A minibinder for a bacterial cyclic nucleotide-binding domain

The binder covered a largely helical surface on a bacterial cyclic nucleotide-binding domain-containing protein, a patch of small and hydrophobic side chains with polar and charged groups around its rim. The binding effects described here, like the structures behind them, were predicted by computation and not measured.

Target sequence: MANTIDTATKIDLLRKQACFAKFNDEEMQVLAGLLREKDYRKGDVIVREGDRVDSVFLIISGEADVRTAKNKDFPEQTESVAALSRGQSIGLNETGFYSLSGVRTATVLAKTDMLLLRLSVAAFHGFALAYTHVSDVMRGYSKLY

Starting binder, 66 residues: MNFNFKTDEEIDEFLDKIAKKYKGKLSEEIKDVVEIFKKEFRKLRKQGASQEAYKKLLERFEEYLN

A model of the two together, with the target as the first chain:
């Protein structure tokens, strides 16, 4: 069972995400149970710009390269705009899920072998419906501007 | 509505029936969410919760499935 991440490590990573930091211990235990381990190899595409957002990822180990098309007329010509590593996420920001349009705004490539925790957007929605405090926290963020 | 569950198994069977009605064959992801709701319904039963508490939780469960 060398690749099984314990719940305490999962909760530590969840608490590093500002949008999840206010959840109580029970909520964190449940949320950690929705996370699924995903291995990627150097060079793998984790998400592609333009694809529908159905999940977000927390980075346990490795480094990712965030790339966007330089010009919409030449989508195959991309440039690196960020690097992500342990403790950072793909698809989240301080107020919740990153894309308001529901599509990926960048391609994310594995620069090294990576271990990620995947969270389904649909599963999170169900979790928030089951725990009204979670819904209240997330709804509070939607009013930030 | 009359929620009168005598065992946790009755709750589990009730929620499974509803989930299958909405979704048919349940993916593992949906099964994970159904288990969350089963635990919350079991807490309501343990607490002797009101009919209104059950109704509100069921409405949220059906919202997830819909």
């Amino acid at each position: 069972m060398a690749n099984t991440i314990d719940t305490a490590t999962k909760i530590d990573l969840l608490r590093k995400q500002a949008c999840f930091a206010k959840f109580n211990d029970e909520e964190m235990q449940v949320l950690a149970g929705l996370l699924r381990e995903k291995d990627y190899r150097k060079g793998d595409v984790i998400v592609r710009e333009g694809d529908r957002v159905d999940s977000v990822f927390l980075i346990i180990s490795g480094e990712a390269d965030v790339r966007t098309a330089k010009n919409k007329d030449f989508p195959e010509q991309t440039e690196s705009v960020a690097a992500l590593s342990r403790g950072q996420s793909i698809g989240l920001n301080e107020t919740g899920f990153y894309s308001l349009s529901g599509v990926r705004t960048a391609t994310v490539l594995a620069k090294t072998d990576m271990l990620l925790l995947r969270l389904s957007v649909a599963a999170f929605h169900g979790f928030a419906l089951a725990y009204t405090h979670v819904s209240d926290v997330m709804r509070g963020y939607s009013k930030l501007y | 509505m009359n929620f009168n569950f005598k065992t946790d198994e009755e709750i589990d069977e009730f929620l499974d029936k509803i989930a299958k009605k909405y979704k048919g064959k349940l993916s593992e992801e949906i099964k994970d969410v159904v288990e969350i709701f089963k635990k919350e319904f079991r807490k309501l039963r343990k607490q002797g919760a009101s009919q209104e508490a059950y109704k509100k939780l069921l409405e949220r469960f059906e919202e997830y499935l819909n």

On the target, one helical stretch supplied Glu26, Val30 and Leu34, and another ran from Ala122 to Ala130, followed by Tyr131 in a loop. Arg36, Arg118 and Ser120 lay on strands alongside. The binder met this surface with its second and third helices. Each variant made one substitution in the current lead, the best design up to that point, and was compared with it.

1. E28Q replaced Glu28 in the binder's second helix, which had no lasting contact with the target. This variant was predicted to bind better than the starting design and became the current lead. Gln28 made no lasting contact either, and binder Ile36 lost touch with target Phe127. The contacts did not explain the gain.

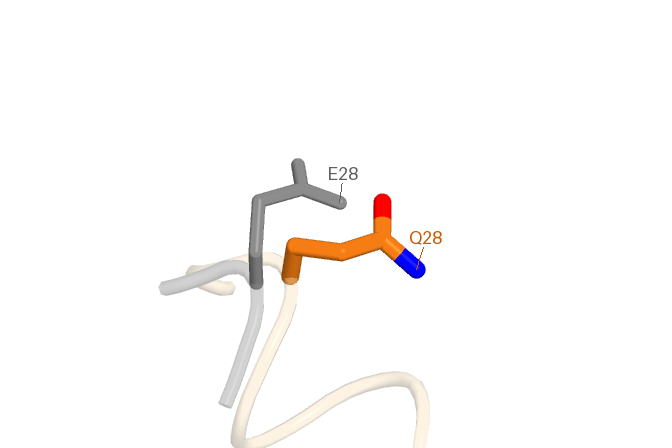
E28Q, with no target residue close enough to draw; close-ups show the old side chain in gray, the new one in orange and target residues in blue. Only one of the repeated predictions is pictured each time, with dashes for its possible hydrogen bonds; the description keeps to bonds found in a majority of the models.

2. E29D shortened binder Glu29, in the second helix, which hydrogen-bonded to target Ser120 and rested against Ala123. The modelled result was weaker binding. Asp29 kept the hydrogen bond but lay against Ala122 instead, and new contacts appeared elsewhere. Since the charge was unchanged, glutamate's reach probably mattered.

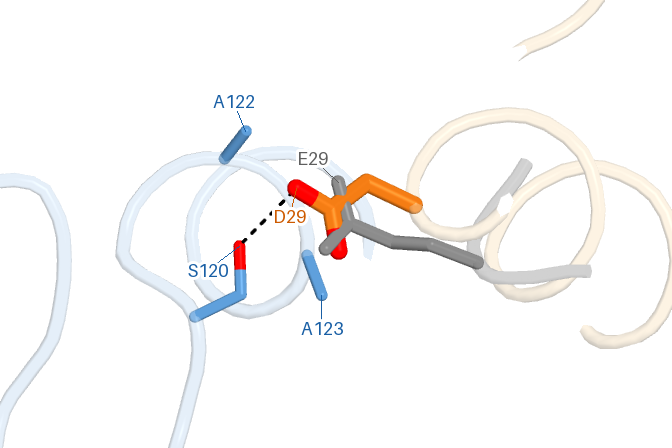
E29D with target Ser120, Ala122 and Ala123.

3. E40Y put an aromatic ring in place of binder Glu40, a second-helix residue that leaned on target Tyr131, hydrogen-bonded to it and sat near the like-charged Glu26. According to the model, it probably lowered affinity. Tyr40 still touched Tyr131 but made no hydrogen bond, a loss that may have outweighed relief from the charge repulsion.

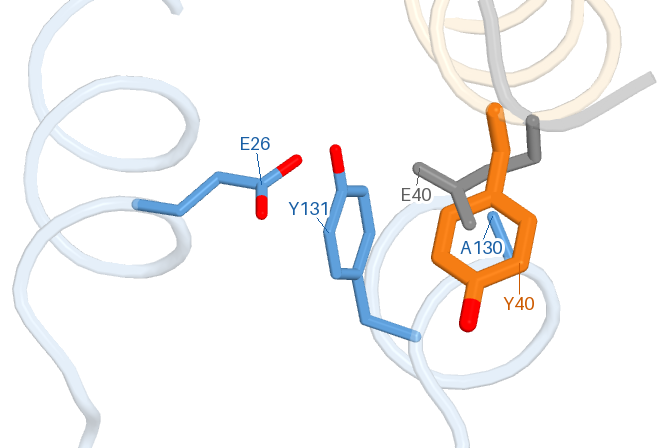
E40Y with target Glu26, Ala130 and Tyr131.

4. E40M exchanged the same glutamate, the partner of target Tyr131, for a flexible nonpolar side chain. Predicted binding was diminished. Met40 also lay against Tyr131 without hydrogen-bonding, which suggested that removing the charge was not enough if the polar link went with it.

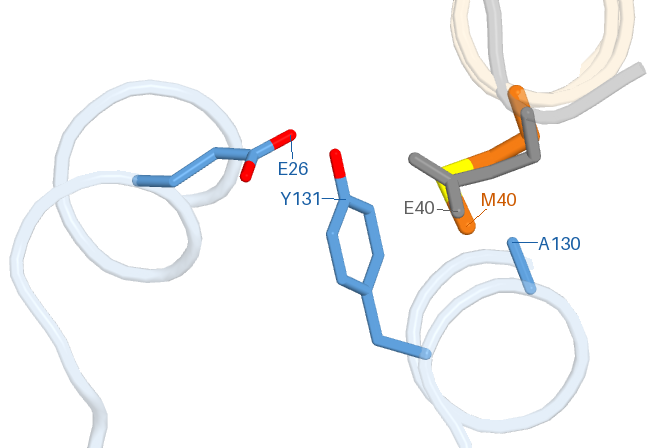
E40M with target Glu26, Ala130 and Tyr131.

5. R60F changed Arg60 in the binder's third helix, which lay against target Leu129 and Thr132 and hydrogen-bonded to the Leu129 backbone. Following this substitution, predicted binding fell sharply. The model could not place the variant reliably, so its contacts were unknown. A rigid, uncharged ring may have been a poor substitute for a long, flexible, positive side chain.

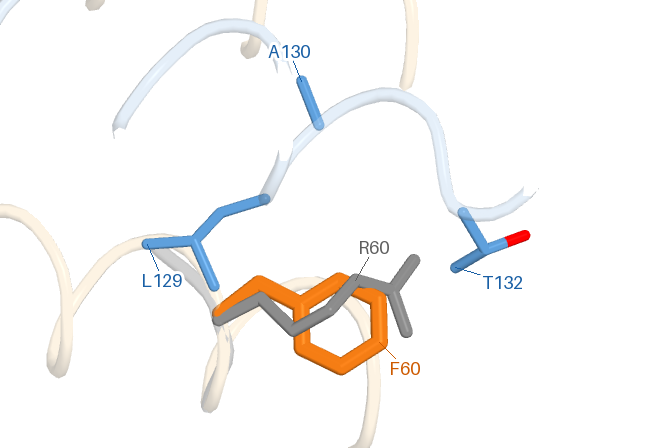
R60F laid onto the earlier design's pose, with target Leu129, Ala130 and Thr132.

6. E40Q swapped the acid of binder Glu40, bonded to target Tyr131 and close to Glu26, for an amide. The variant outperformed the current lead in the prediction and replaced it, carrying E28Q+E40Q forward. Gln40 kept both the packing and the hydrogen bond with Tyr131, and it also touched Ala130 and hydrogen-bonded to its backbone. Binder Phe37 gained contact with target Gly126. Glutamine probably suited the site because it shed the repulsive charge while staying polar and, unlike glutamate, could donate a hydrogen bond.

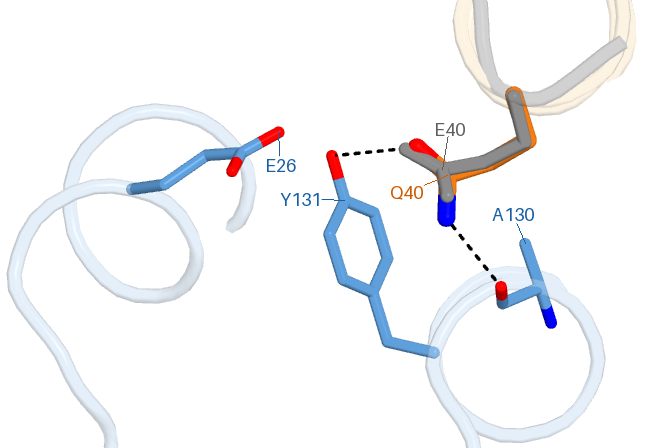
E40Q with target Glu26, Ala130 and Tyr131.

7. E63Q neutralized binder Glu63, which rested on target Leu129 from the third helix. Computed binding held steady, and the lead was kept. Gln63 made the same contact, so the charge seemed dispensable. A salt bridge appeared between binder Lys39 and target Glu26 without evident benefit.

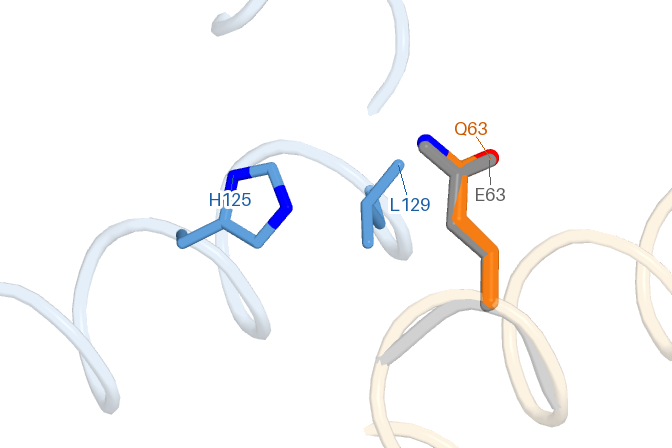
E63Q with target His125 and Leu129.

8. D32N removed the charge from binder Asp32, in the second helix, which formed a salt bridge with target Arg36. The model suggested little change in affinity, so Asp32 stayed. Asn32 only grazed Leu34 and Arg36. The bridge apparently added little, as often happens when water competes for charged groups at an interface's edge.

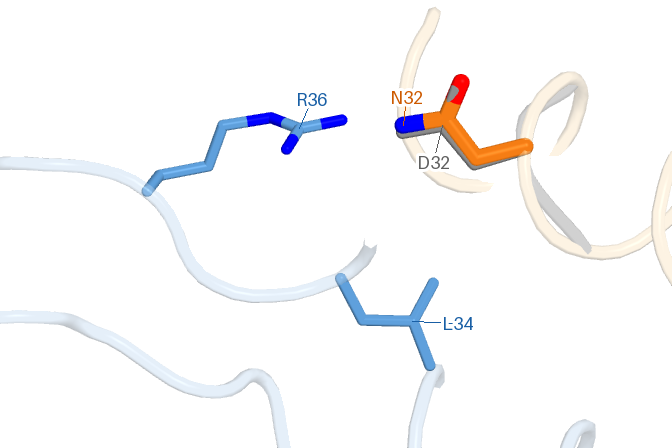
D32N with target Leu34 and Arg36.

9. R60L put a shorter, nonpolar side chain in place of binder Arg60, which in the current lead lay against target Leu129 and Thr132. Modelled binding was greatly diminished. Leu60 hardly reached Leu129, the binder shifted on the target, and binder Glu29 lost contact with target Ala123. As with phenylalanine, hydrophobic character seemed unable to replace arginine's length or charge.

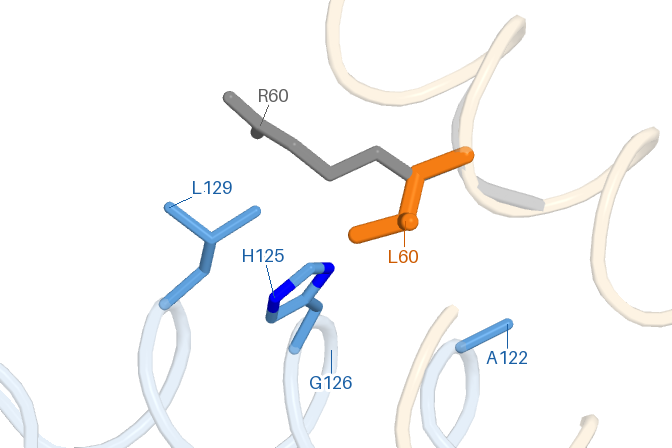
R60L with the old binder laid onto the new pose, alongside target Ala122, His125, Gly126 and Leu129.

10. E29L made binder Glu29 nonpolar where it bonded to target Ser120 and touched Ala123. After this substitution, predicted binding was much weaker. Leu29 lay against Ala122 and Ala123 but could not hydrogen-bond to Ser120, and binder Phe37 came away from target Gly126. Extra packing apparently could not compensate for a hydrophobic group at this polar spot.

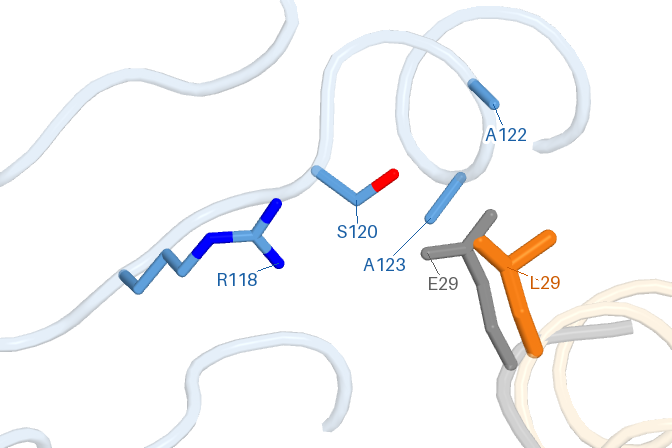
E29L with target Arg118, Ser120, Ala122 and Ala123.

11. E63W placed a bulky ring system where binder Glu63 touched target Leu129. In the prediction, this variant fared worse than the current lead. Trp63 found no stable contact with the target, and binder Phe37 lost target Gly126. Tryptophan was perhaps too large to settle beside Leu129.

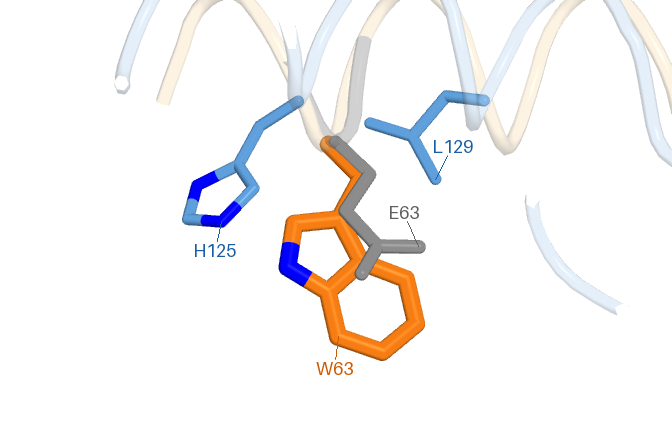
E63W with target His125 and Leu129.

12. V33T exchanged a methyl group for a hydroxyl on binder Val33, which sat against target Ala123 and Gly126 from the second helix. Computed binding deteriorated severely. Thr33 retained only Gly126. Because the two side chains are similar in shape, the likely cost was burying a hydroxyl with no hydrogen-bond partner on the target.

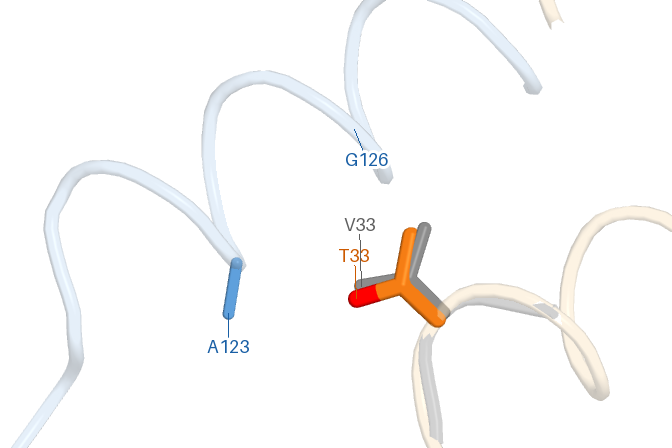
V33T with target Ala123 and Gly126.

13. F37Y added a hydroxyl to binder Phe37, whose ring extended from the second helix over target Gly126, Leu129 and Ala130. By the model's estimate, it probably reduced affinity. Tyr37 hydrogen-bonded to the backbone at Gly126 and Ala130 but lost Leu129. Binder Ile36 also parted from target Tyr131, and binder Gln40 no longer packed against Ala130. The new bonds seemed to come at the expense of a close fit.

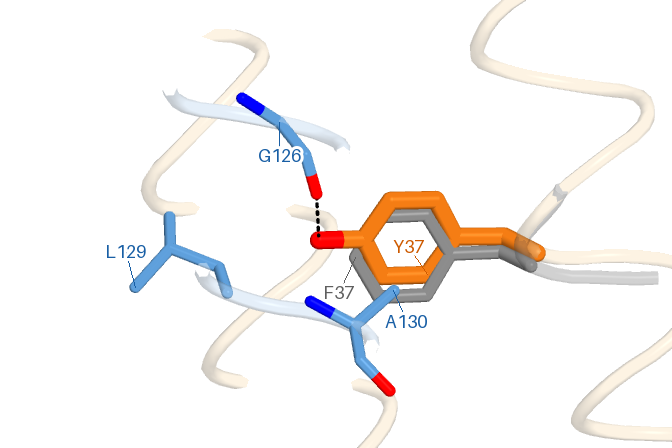
F37Y with target Gly126, Leu129 and Ala130.

14. E29Q kept the length of binder Glu29, the contact for target Ser120 and Ala123, and removed its charge. Binding was predicted to suffer. Gln29 preserved the hydrogen bond and touched Ser120, Ala122 and Ala123, while binder Phe37 lost target Gly126. Charge therefore seemed to matter as well as reach, perhaps through nearby target Arg118, although no salt bridge was seen.

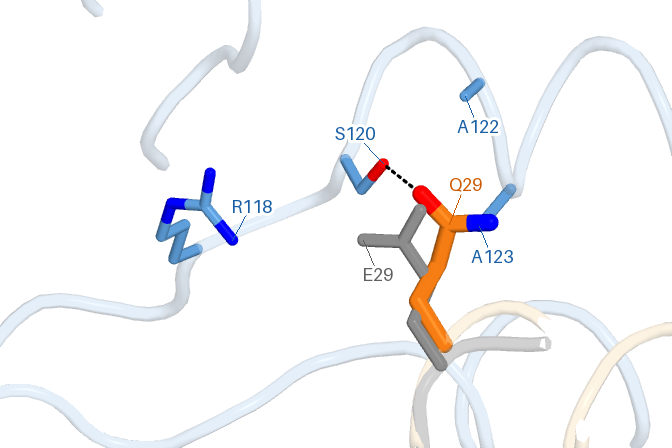
E29Q with target Arg118, Ser120, Ala122 and Ala123.

15. R60K offered another long, positive side chain in place of binder Arg60, beside target Leu129 and Thr132. Predicted binding was essentially unaltered, and arginine was retained. Lys60 touched Leu129 but not Thr132. Set against phenylalanine and leucine, this pointed to flexible reach, positive charge or both as the requirement.

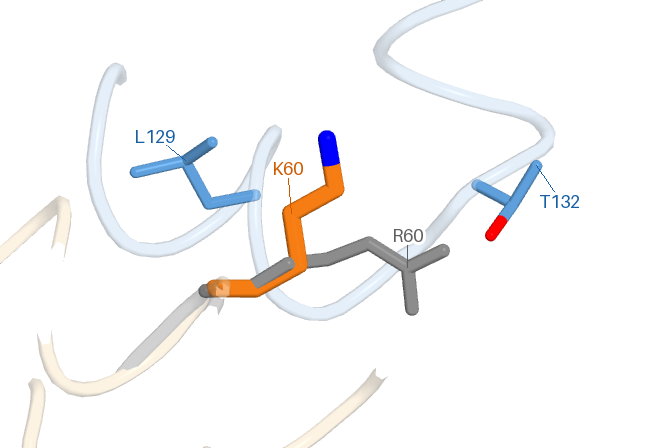
R60K with target Leu129 and Thr132.

16. I36V trimmed binder Ile36, a second-helix residue nestled among target Val30, Leu34 and Tyr131. The variant was predicted to perform on par with the current lead and was not adopted. Val36 kept Val30 and Tyr131 but gave up Leu34, suggesting that a slightly smaller hydrophobic group sufficed.

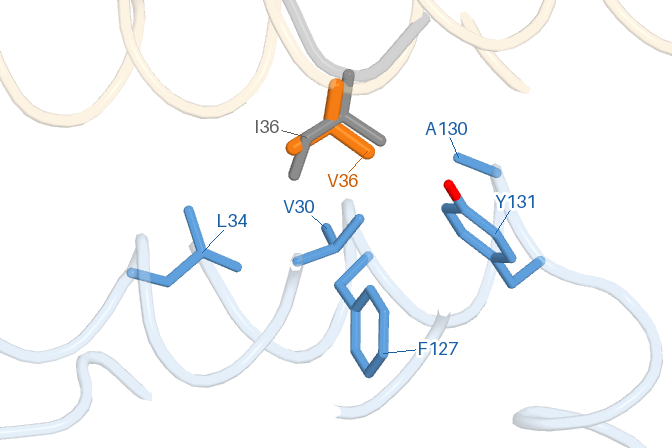
I36V with target Val30, Leu34, Phe127, Ala130 and Tyr131.

17. E29T put a short, branched polar residue where binder Glu29 met target Ser120 and Ala123. In the model, binding declined. Thr29 touched Ala122 and Ala123 without bonding to Ser120, and new contacts between binder Tyr64 and target Ala122 did not make up the difference. Threonine lacked both the length and the charge that seemed useful here.

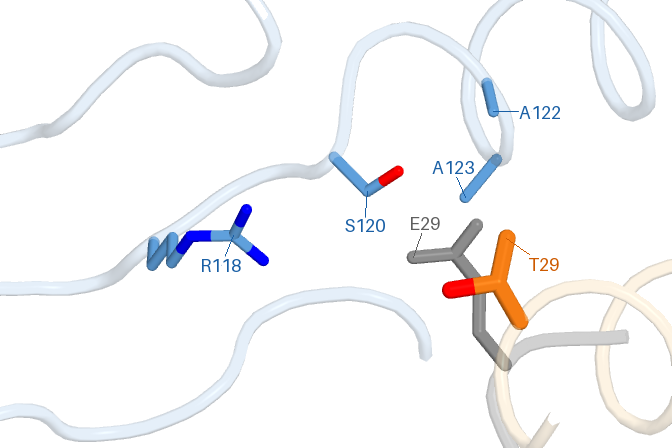
E29T with target Arg118, Ser120, Ala122 and Ala123.

18. E63V gave binder position 63, where glutamate rested on target Leu129, a small nonpolar side chain. The model indicated that affinity was probably unchanged, so the lead stood. Val63 kept the Leu129 contact, and binder Lys39 again paired with target Glu26. Touching Leu129 appeared to matter more than polarity.

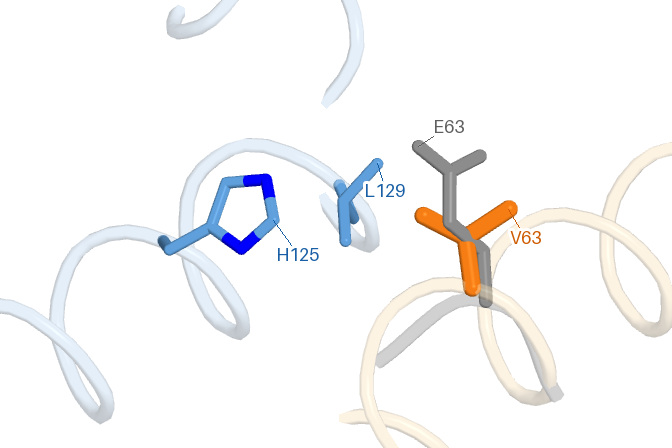
E63V with target His125 and Leu129.

19. I36Q introduced an amide at binder Ile36, amid target Val30, Leu34 and Tyr131. Predicted binding was weakened. Gln36 touched Val30, Phe127 and Tyr131, but binder Val33 lost target Ala123, Phe37 lost Gly126, and Gln40 lost its hydrogen bond to the Ala130 backbone. A polar group in this hydrophobic patch probably unsettled its neighbors in a way valine had not.

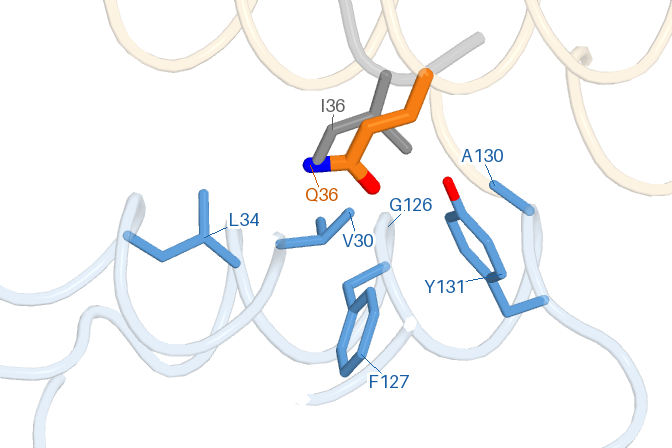
I36Q with target Val30, Leu34, Gly126, Phe127, Ala130 and Tyr131.

The best design overall was E28Q+E40Q, which had a confidently modelled interface and was predicted to bind better than the starting binder.

Final sequence: MNFNFKTDEEIDEFLDKIAKKYKGKLSQEIKDVVEIFKKQFRKLRKQGASQEAYKKLLERFEEYLN

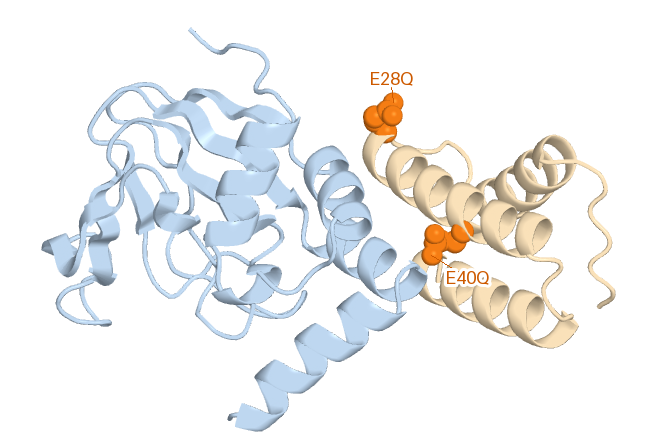
The whole final complex, with the target in pale blue, the binder in pale orange and the E28Q+E40Q side chains as orange spheres.

The predictions favored a nonpolar center on the binder's second helix: Val33 against target Ala123 and Gly126, isoleucine or valine at 36 against target Val30 and Tyr131, and Phe37 across target Gly126, Leu129 and Ala130. The polar substitution tried at each of these positions lowered predicted binding, even when it added hydrogen bonds.

Around that center, they favored glutamate at binder position 29, reaching target Ser120; a neutral amide at 40, bonding to target Tyr131 and the Ala130 backbone; and arginine or lysine at 60, beside target Leu129. Glutamine was also preferred to glutamate at 28, for reasons the contacts left open. Binder position 32 tolerated losing its charge, and 63 accepted modest side chains that still touched target Leu129. Binder Lys43, paired with target Glu26, and Tyr64, against target Gly126, were never varied. The choices to avoid, on these predictions, were polar groups in the center, a shorter or uncharged residue at 29, tryptophan at 63, and hydrophobic replacements at 29, 40 or 60.